Single-residue changes in a nanobody against a bacterial (2Fe-2S)-binding protein

Target, a bacterial (2Fe-2S)-binding protein: MSWEAICLVSALPVNELQEFMTSDGALVIVMHNALDEIKVYQGLCPHQRRSLADGYLGNNLLTCAAHMWQFDLQNGKGVNGTDCNLASYPTKIDGDQLMIDASAVEANSLW

Starting nanobody, numbered sequentially rather than by an antibody scheme: QVQLQESGGGLVQAGGSLRLSCAASGGTSGFPLMGWFRQAPGKEREFVAASRSSDGGTYYADSVRGRFTISRDNAKNTVYLEMNSLKPEDTAVYYCAAIQVLARTGSVQIALNFWGQGTQVTVSS

A model of the two together, with the target as the first chain:
């Protein structure tokens, strides 16, 4: 396990998605939802090398801008014919710090 | 208030062609991404093609690349799918999909997702 801070929890607006980079250069997306849950997923679309932050968010449904692959950010699962899920990151909160453990996470990729 | 109206489906023999249309009405914002999905009986909905307005980019599922062509008329908020060399495996209900951007907040654009009612395409052998 190798925990690193990626942002302050107090800096995460509800129902918005933010992009950050891990210390090793991997892109991650952070979703703070209306149920006060924080979800962290891979930031690159599994189908094409494209940032999911360039996509479109409606409620918890994230649409990639290329092939309209859609992901339910509640659980990271592909929906509406999307054949791959987003890899999720373990998280914990230490004070106001959102921490992730990227050491055991490999982003899903079909490219 | 946005509504998507598909048309152009029907019955065609294998090797034939069809042209689907989808017109968006009821909204005033542009649609940066419009496309087509399809669903065969007993299967999950699958991506077919998409058109991005900002750069005119087009994207296709591997199963239709080279046979289907997506195009759009931004002035009419209409997307088209020209389907050539049709196969029985292309039989499905074809759904138009569109993204309407509401705002940019944070790193990502906030949007609404719209789906049409679907149009049946049947390819006989």
């Amino acid at each position: 396990m190798s925990w690193e801070a990626i942002c302050l929890v107090s800096a995460l607006p509800v129902n918005e998605l933010q992009e950050f980079m891990t210390s090793d250069g991997a892109l991650v997306i952070v979703m703070h939802n209306a149920l006060d849950e924080i979800k962290v997923y891979q930031g690159l679309c599994p189908h094409q090398r494209r940032s999911l932050a360039d996509g479109y968010l409606g409620n918890n449904l994230l649409t990639c801008a290329a092939h309209m692959w859609q992901f339910d950010l509640q659980n990271g699962k592909g929906v509406n014919g999307t054949d791959c899920n987003l890899a999720s990151y373990p998280t914990k909160i230490d004070g106001d710090q959102l921490m992730i453990d990227a050491s055991a996470v490999e982003a899903n990729s079909l490219w | 208030q946005v509504q998507l109206q598909e048309s152009g489906g029907g019955l065609v023999q294998a090797g034939g062609s069809l042209r689907l249309s989808c017109a968006a009405s009821g909204g005033t914002s542009g649609f940066p991404l419009m496309g087509w999905f399809r669903q065969a009986p007993g299967k999950e909905r699958e991506f077919v093609a998409a058109s991005r307005s900002s750069d005119g980019g087009t994207y296709y599922a591997d199963s239709v690349r080279g046979r289907f062509t997506i195009s759009r008329d931004n002035a009419k908020n209409t997307v088209y799918l020209e389907m050539n060399s049709l196969k029985p495996e292309d039989t499905a209900v074809y759904y138009c999909a569109a993204i309407q951007v509401l705002a940019r907040t944070g790193s990502v654009q906030i949007a609404l997702n719209f789906w049409g009612q679907g149009t049946q395409v049947t390819v006989s052998s």

Every structure and outcome here reflects how a prediction model sees the interface, and none is a laboratory measurement.

1. The first design applies L33->I to the starting nanobody, which serves as the incumbent, or best design so far. L33, in CDR1, rests against target Y56, A65 and M68. The change is expected to hurt and is dropped. The nanobody can no longer be placed on the target with confidence. Isoleucine is as hydrophobic as leucine but branches nearer the backbone, so shape may be the difficulty.

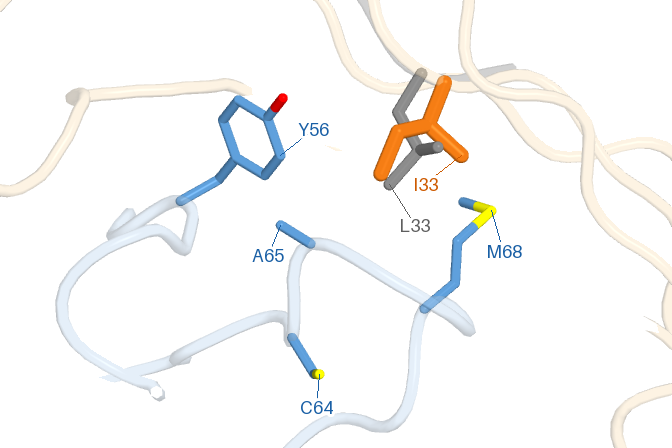
The L33->I change, with the old side chain in gray, the new one in orange, and target Y56, C64, A65 and M68 in blue. These views use one predicted model apiece and draw its polar contacts as dashes; some don't hold up in repeat predictions, and the text doesn't count them.

2. S107->T alters a CDR3 serine that only grazes target L17, Q18, E19 and A53. Predicted binding is about the same, and the incumbent stands. Threonine settles against target A53, but the small extra surface from a methyl group apparently counts for little.

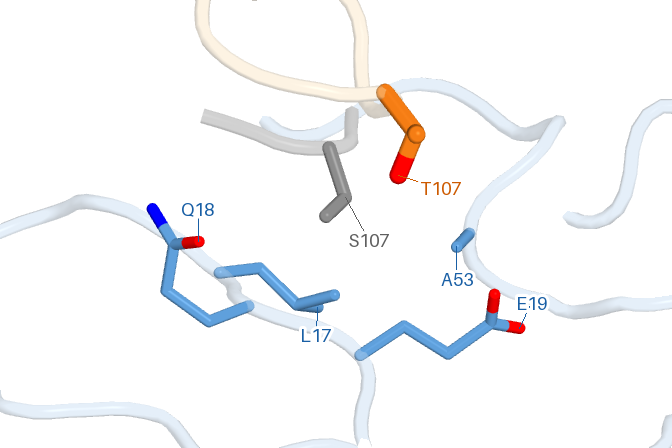
S107->T beside target L17, Q18, E19 and A53.

3. S107->Y puts an aromatic ring in place of the same serine, at the fringe of target L17, Q18, E19 and A53. The modelled interface holds level, so the change is not kept. Tyrosine lies against target Q18, E19 and A53, which suggests that there is room for bulk here but little reward for it.

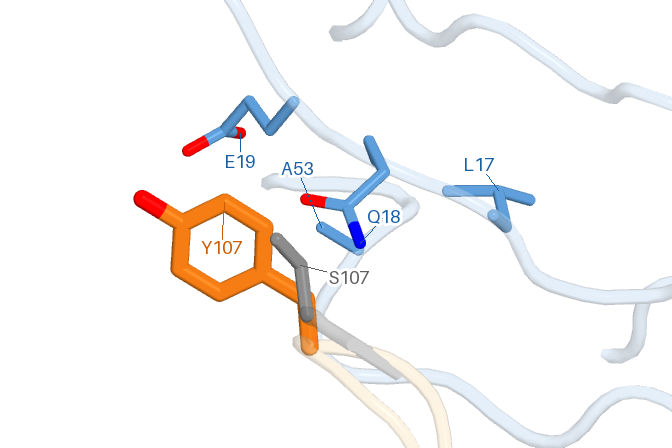
S107->Y with target L17, Q18, E19 and A53.

4. I99->Y changes a CDR3 isoleucine that contacts target Y56, T63 and M68. This design is predicted to bind worse, and I99 stays. No reliable binding arrangement emerges from which to read new contacts. Plausibly the long, rigid tyrosine does not fit a space suited to a compact aliphatic group.

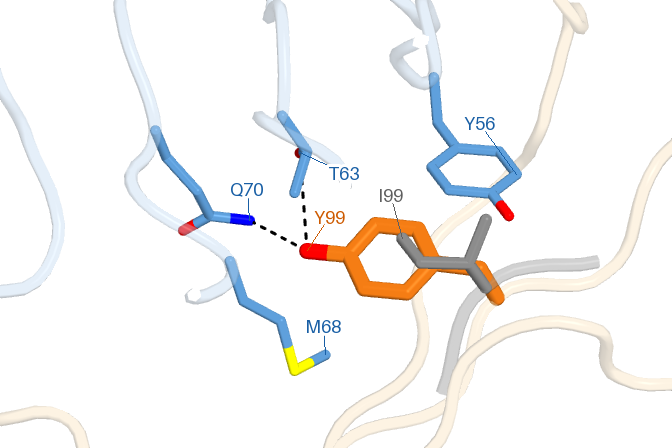
I99->Y among target Y56, T63, M68 and Q70.

5. Q109->M replaces a CDR3 glutamine that leans on target Y56 and shares a backbone hydrogen bond with target L57. The change is expected to make little difference and is set aside. Methionine keeps both contacts and adds a backbone hydrogen bond with target G55. The glutamine amide thus seems dispensable, as it would be if the main chain does the hydrogen bonding.

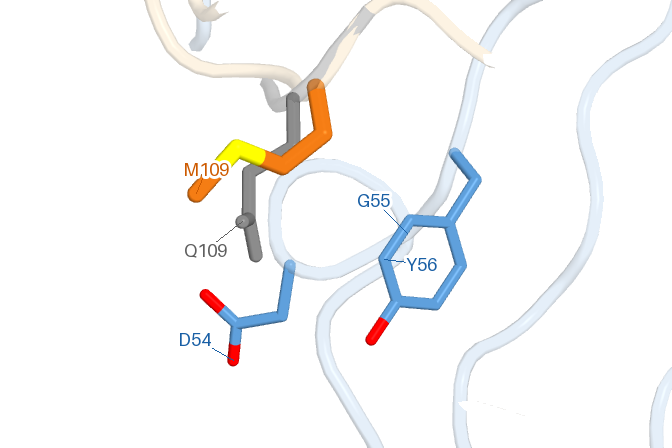
Q109->M next to target D54, G55 and Y56.

6. L33->T places a smaller, polar residue where the CDR1 leucine meets target Y56, A65 and M68. The modelled interface deteriorates, and leucine is retained. The binding position becomes uncertain, as it does with isoleucine. Both replacements branch at the beta carbon, and threonine also gives up nonpolar surface that this patch probably needs.

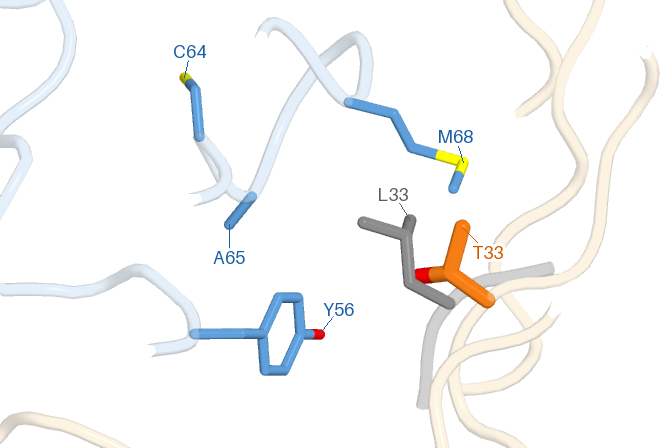
L33->T facing target Y56, C64, A65 and M68.

7. R52->S shortens a CDR2 arginine that hydrogen bonds to the backbone of target A65 and sits near target R50, another positive charge. The change is predicted to strengthen binding, and this design becomes the incumbent. S52 has no lasting contact with the target, but binder D55 now forms a salt bridge with target R50, and binder S107 gains a hydrogen bond to target Q18. Trading repulsion for a complementary charge pair likely outweighs the lost bond.

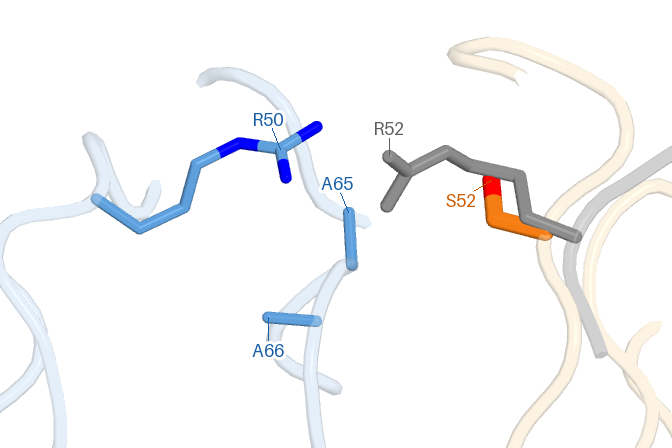
R52->S near target R50, A65 and A66.

8. Y59->T, made with S52 in place, changes a CDR2 tyrosine that hydrogen bonds to target R50 and covers target A66 and H67. The design is predicted to bind worse and is discarded. Threonine reaches only target H67, and farther away binder S107 loses its hold on target Q18. The ring and its hydroxyl appear to span these target loops in a way that a short side chain cannot.

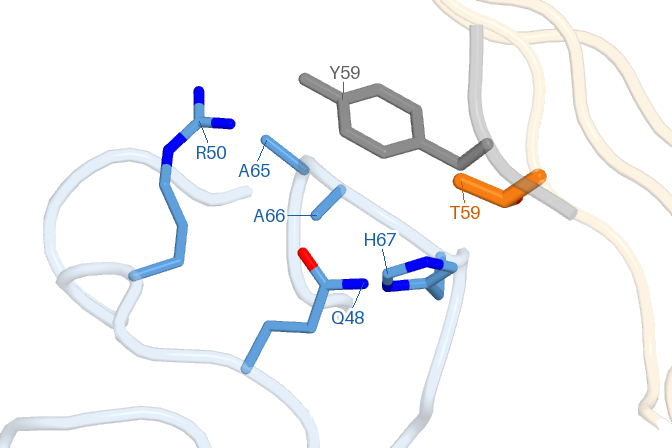
Y59->T with target Q48, R50, A65, A66 and H67.

9. Q109->P introduces proline where the glutamine touches target Y56 and pairs its backbone with target L57. The modelled interface improves, and P109 joins S52 in the incumbent. Proline makes the same contacts, while binder T105 and V108 stop packing against target E16 and G55, respectively. The contacts do not explain the gain. One possibility is that the proline ring holds CDR3 in a shape suited to backbone pairing.

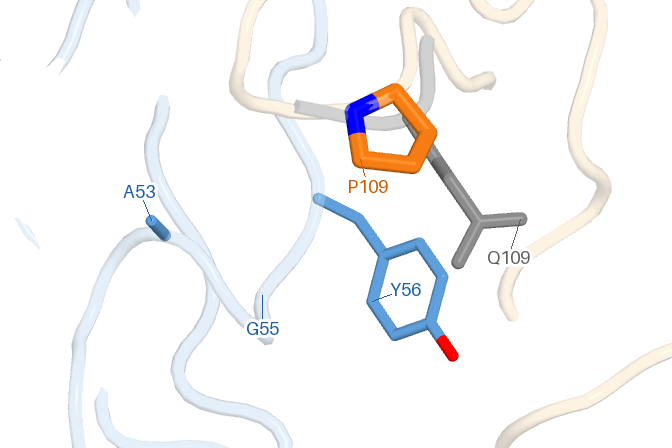
Q109->P beside target A53, G55 and Y56.

10. S107->G removes the serine side chain. In the current incumbent, S107 lies against target Q18 and E19, with hydrogen bonds to Q18 and to the backbones of target L17 and E19. The change is expected to help and is carried forward with S52 and P109. Glycine merely brushes target L17 and Q18. Binder T105 swaps a hydrogen bond to target E16 for packing, and binder I110 loses contact with target L57. Such losses cannot account for the result, but glycine may let the loop turn with less strain.

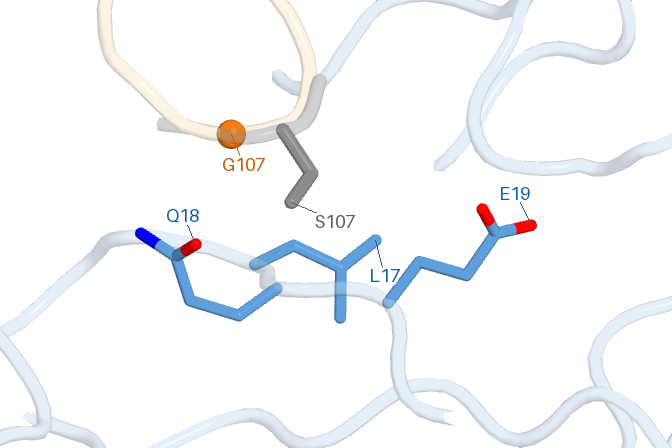
S107->G alongside target L17, Q18 and E19.

11. P109->S exchanges the proline, which sits on target Y56 and is backbone-bonded to target L57, for a small polar residue. This is predicted to weaken binding, so proline stays. Serine preserves both contacts, which leaves the loss of proline's backbone restraint as a possible cause.

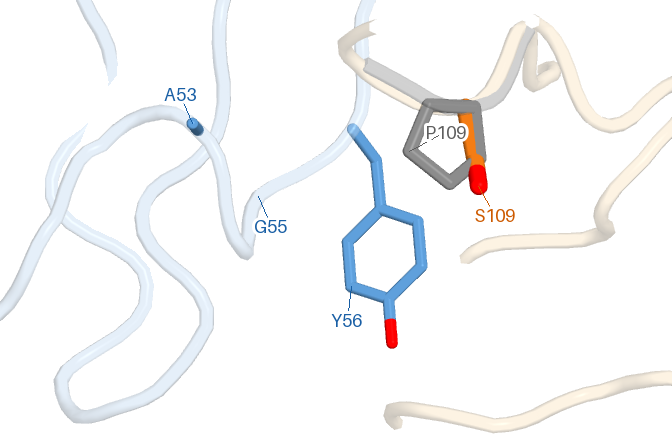
P109->S near target A53, G55 and Y56.

12. L33->F enlarges the CDR1 residue lying against target Y56, A65 and M68. The design is predicted to bind far worse, and the incumbent is unchanged. Phenylalanine touches the same residues, but binder N113 loses its hydrogen bond to target T63, perhaps because the ring crowds the neighbouring interface. Together with the isoleucine and threonine designs, this points to a need for leucine's particular size and shape.

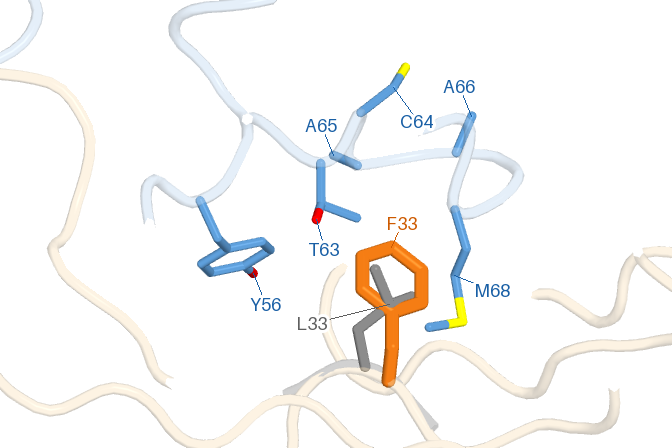
L33->F among target Y56, T63, A65 and M68.

13. P32->G replaces a CDR1 proline that abuts target Y56. Predicted binding hardly moves, and P32 is kept. Glycine only skims Y56, while binder I99 gains contact with target M68 and binder N113 loses its hydrogen bond to target Q70. These shifts may offset one another, or this proline may simply contribute little.

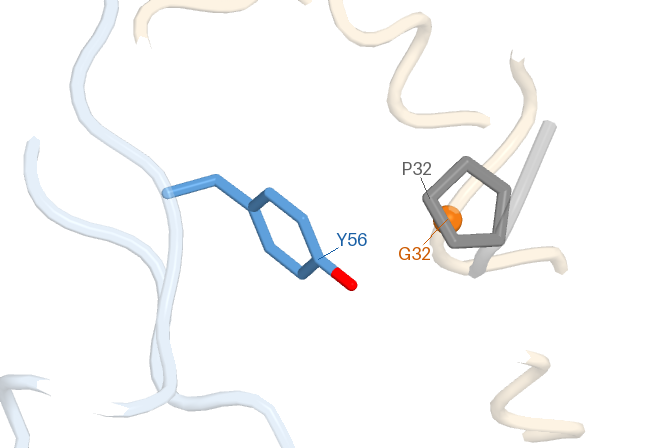
P32->G next to target Y56.

14. I99->V trims a carbon from the CDR3 isoleucine, which in the incumbent touches target Y56 and T63. The change is expected to be roughly neutral and is not adopted. Valine contacts only Y56, and the bond from binder N113 to target Q70 is lost. The position seems to accept a slightly smaller aliphatic residue more readily than a large aromatic one.

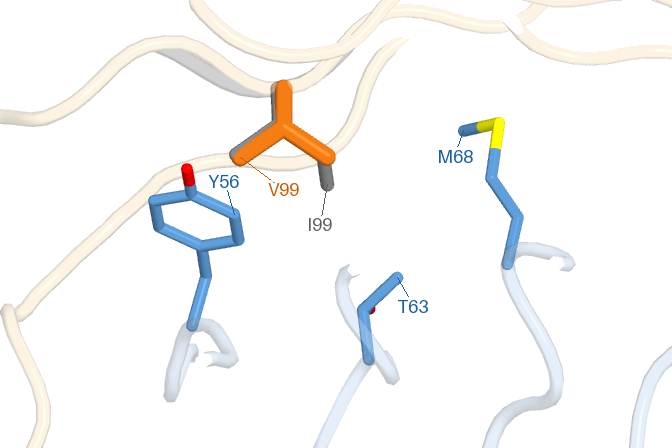
I99->V with target Y56, T63 and M68.

15. P109->L puts a larger hydrophobic residue where proline meets target Y56 and the backbone of target L57. The modelled interface deteriorates sharply, and the change is rejected. Leucine retains both interactions, and binder I110 even regains contact with target L57. Since no contact is lost, the cause may lie in loop conformation.

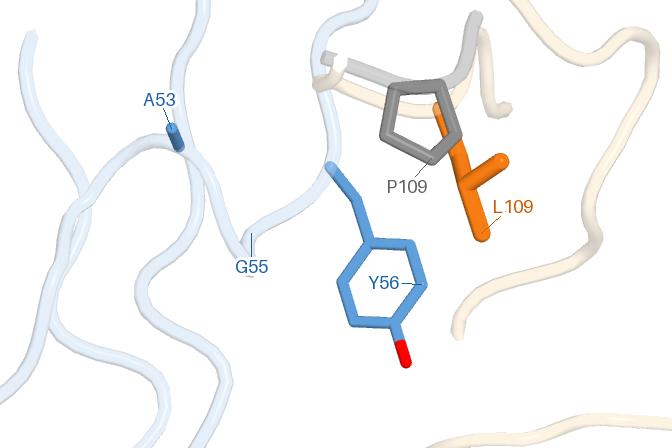
P109->L beside target A53, G55 and Y56.

16. A98->F adds a ring at the base of CDR3, where alanine has no consistent contact with the target. The design is predicted to bind about as well as the incumbent, which remains in place. Phenylalanine does not engage the target either, probably because this side chain points away from it.

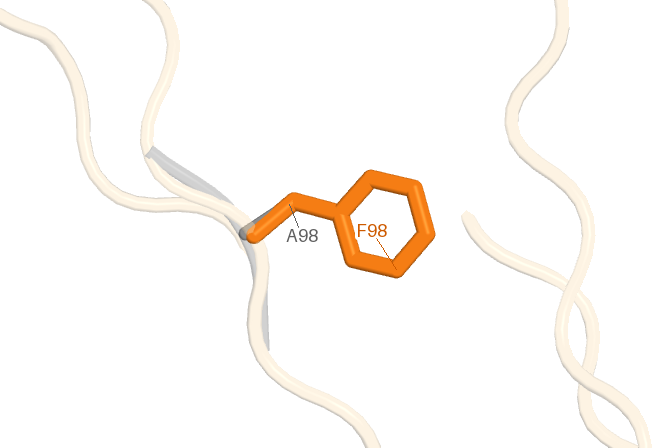
A98->F, with no target residue near enough to be drawn.

17. P109->W substitutes tryptophan for the proline that rests on target Y56 and pairs with the backbone of target L57. The change is expected to hurt greatly, and P109 is retained. Tryptophan keeps those contacts, and binder I99, T105 and I110 gain interactions with target M68, E16 and L57, respectively. However, binder V108 loses its backbone hydrogen bond with target L17 and its contact with Y56. The bulky ring may displace its neighbour, on top of removing proline's restraint.

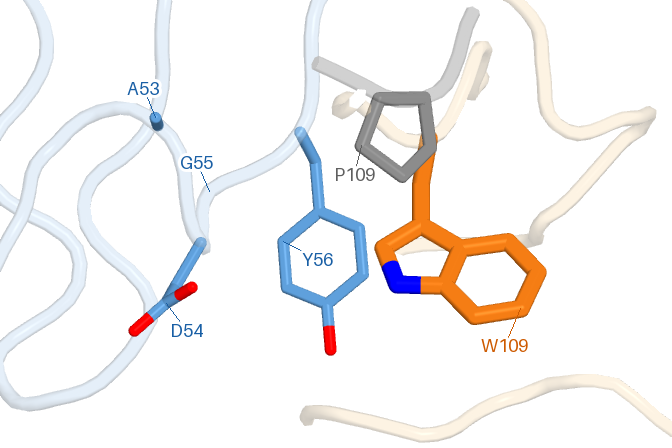
P109->W with target A53, D54, G55 and Y56.

The best design overall is design 10, which carries R52->S, S107->G and Q109->P. It is predicted to bind far better than the starting nanobody, although confidence in its modelled interface is moderate.

Final sequence: QVQLQESGGGLVQAGGSLRLSCAASGGTSGFPLMGWFRQAPGKEREFVAASSSSDGGTYYADSVRGRFTISRDNAKNTVYLEMNSLKPEDTAVYYCAAIQVLARTGGVPIALNFWGQGTQVTVSS

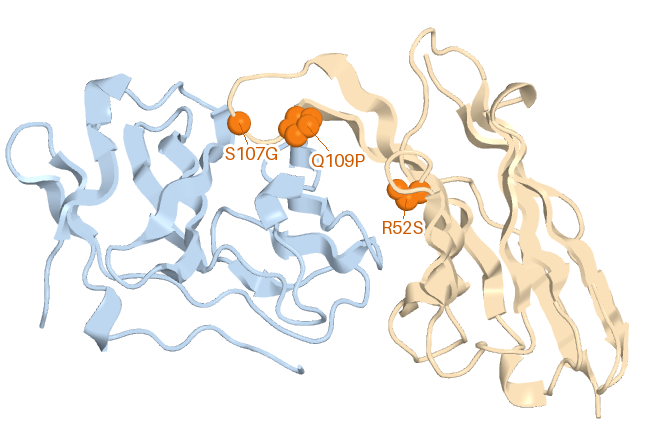
The whole final complex, with the target in pale blue, the binder in pale orange, and the side chains that differ from the start as orange spheres.

For this target, the predictions favor a binder that covers the patch formed by target Y56, T63, A65 and M68 with closely fitting nonpolar side chains. Binder position 33 prefers leucine to every alternative tried, and position 99 accepts isoleucine or valine. Binder F37, A50 and V101 also line this patch, though they are not varied. Nearby, tyrosine is favored over threonine at binder position 59, where it covers target A66 and H67. Around target R50, the predictions prefer a small, neutral residue at binder position 52, with binder D55 supplying the opposite charge.

Along CDR3, the modelled interface rests on backbone pairing, of binder V108 with target L17 and of binder P109 and A111 with target L57. The predictions favor glycine at 107 and proline at 109, probably for the loop shape they allow, since added contacts at these positions bring no expected benefit. They argue against arginine close to target R50, beta-branched or aromatic residues at binder position 33, tyrosine at 99, a short side chain at 59, and replacing the proline at 109, especially with leucine or tryptophan.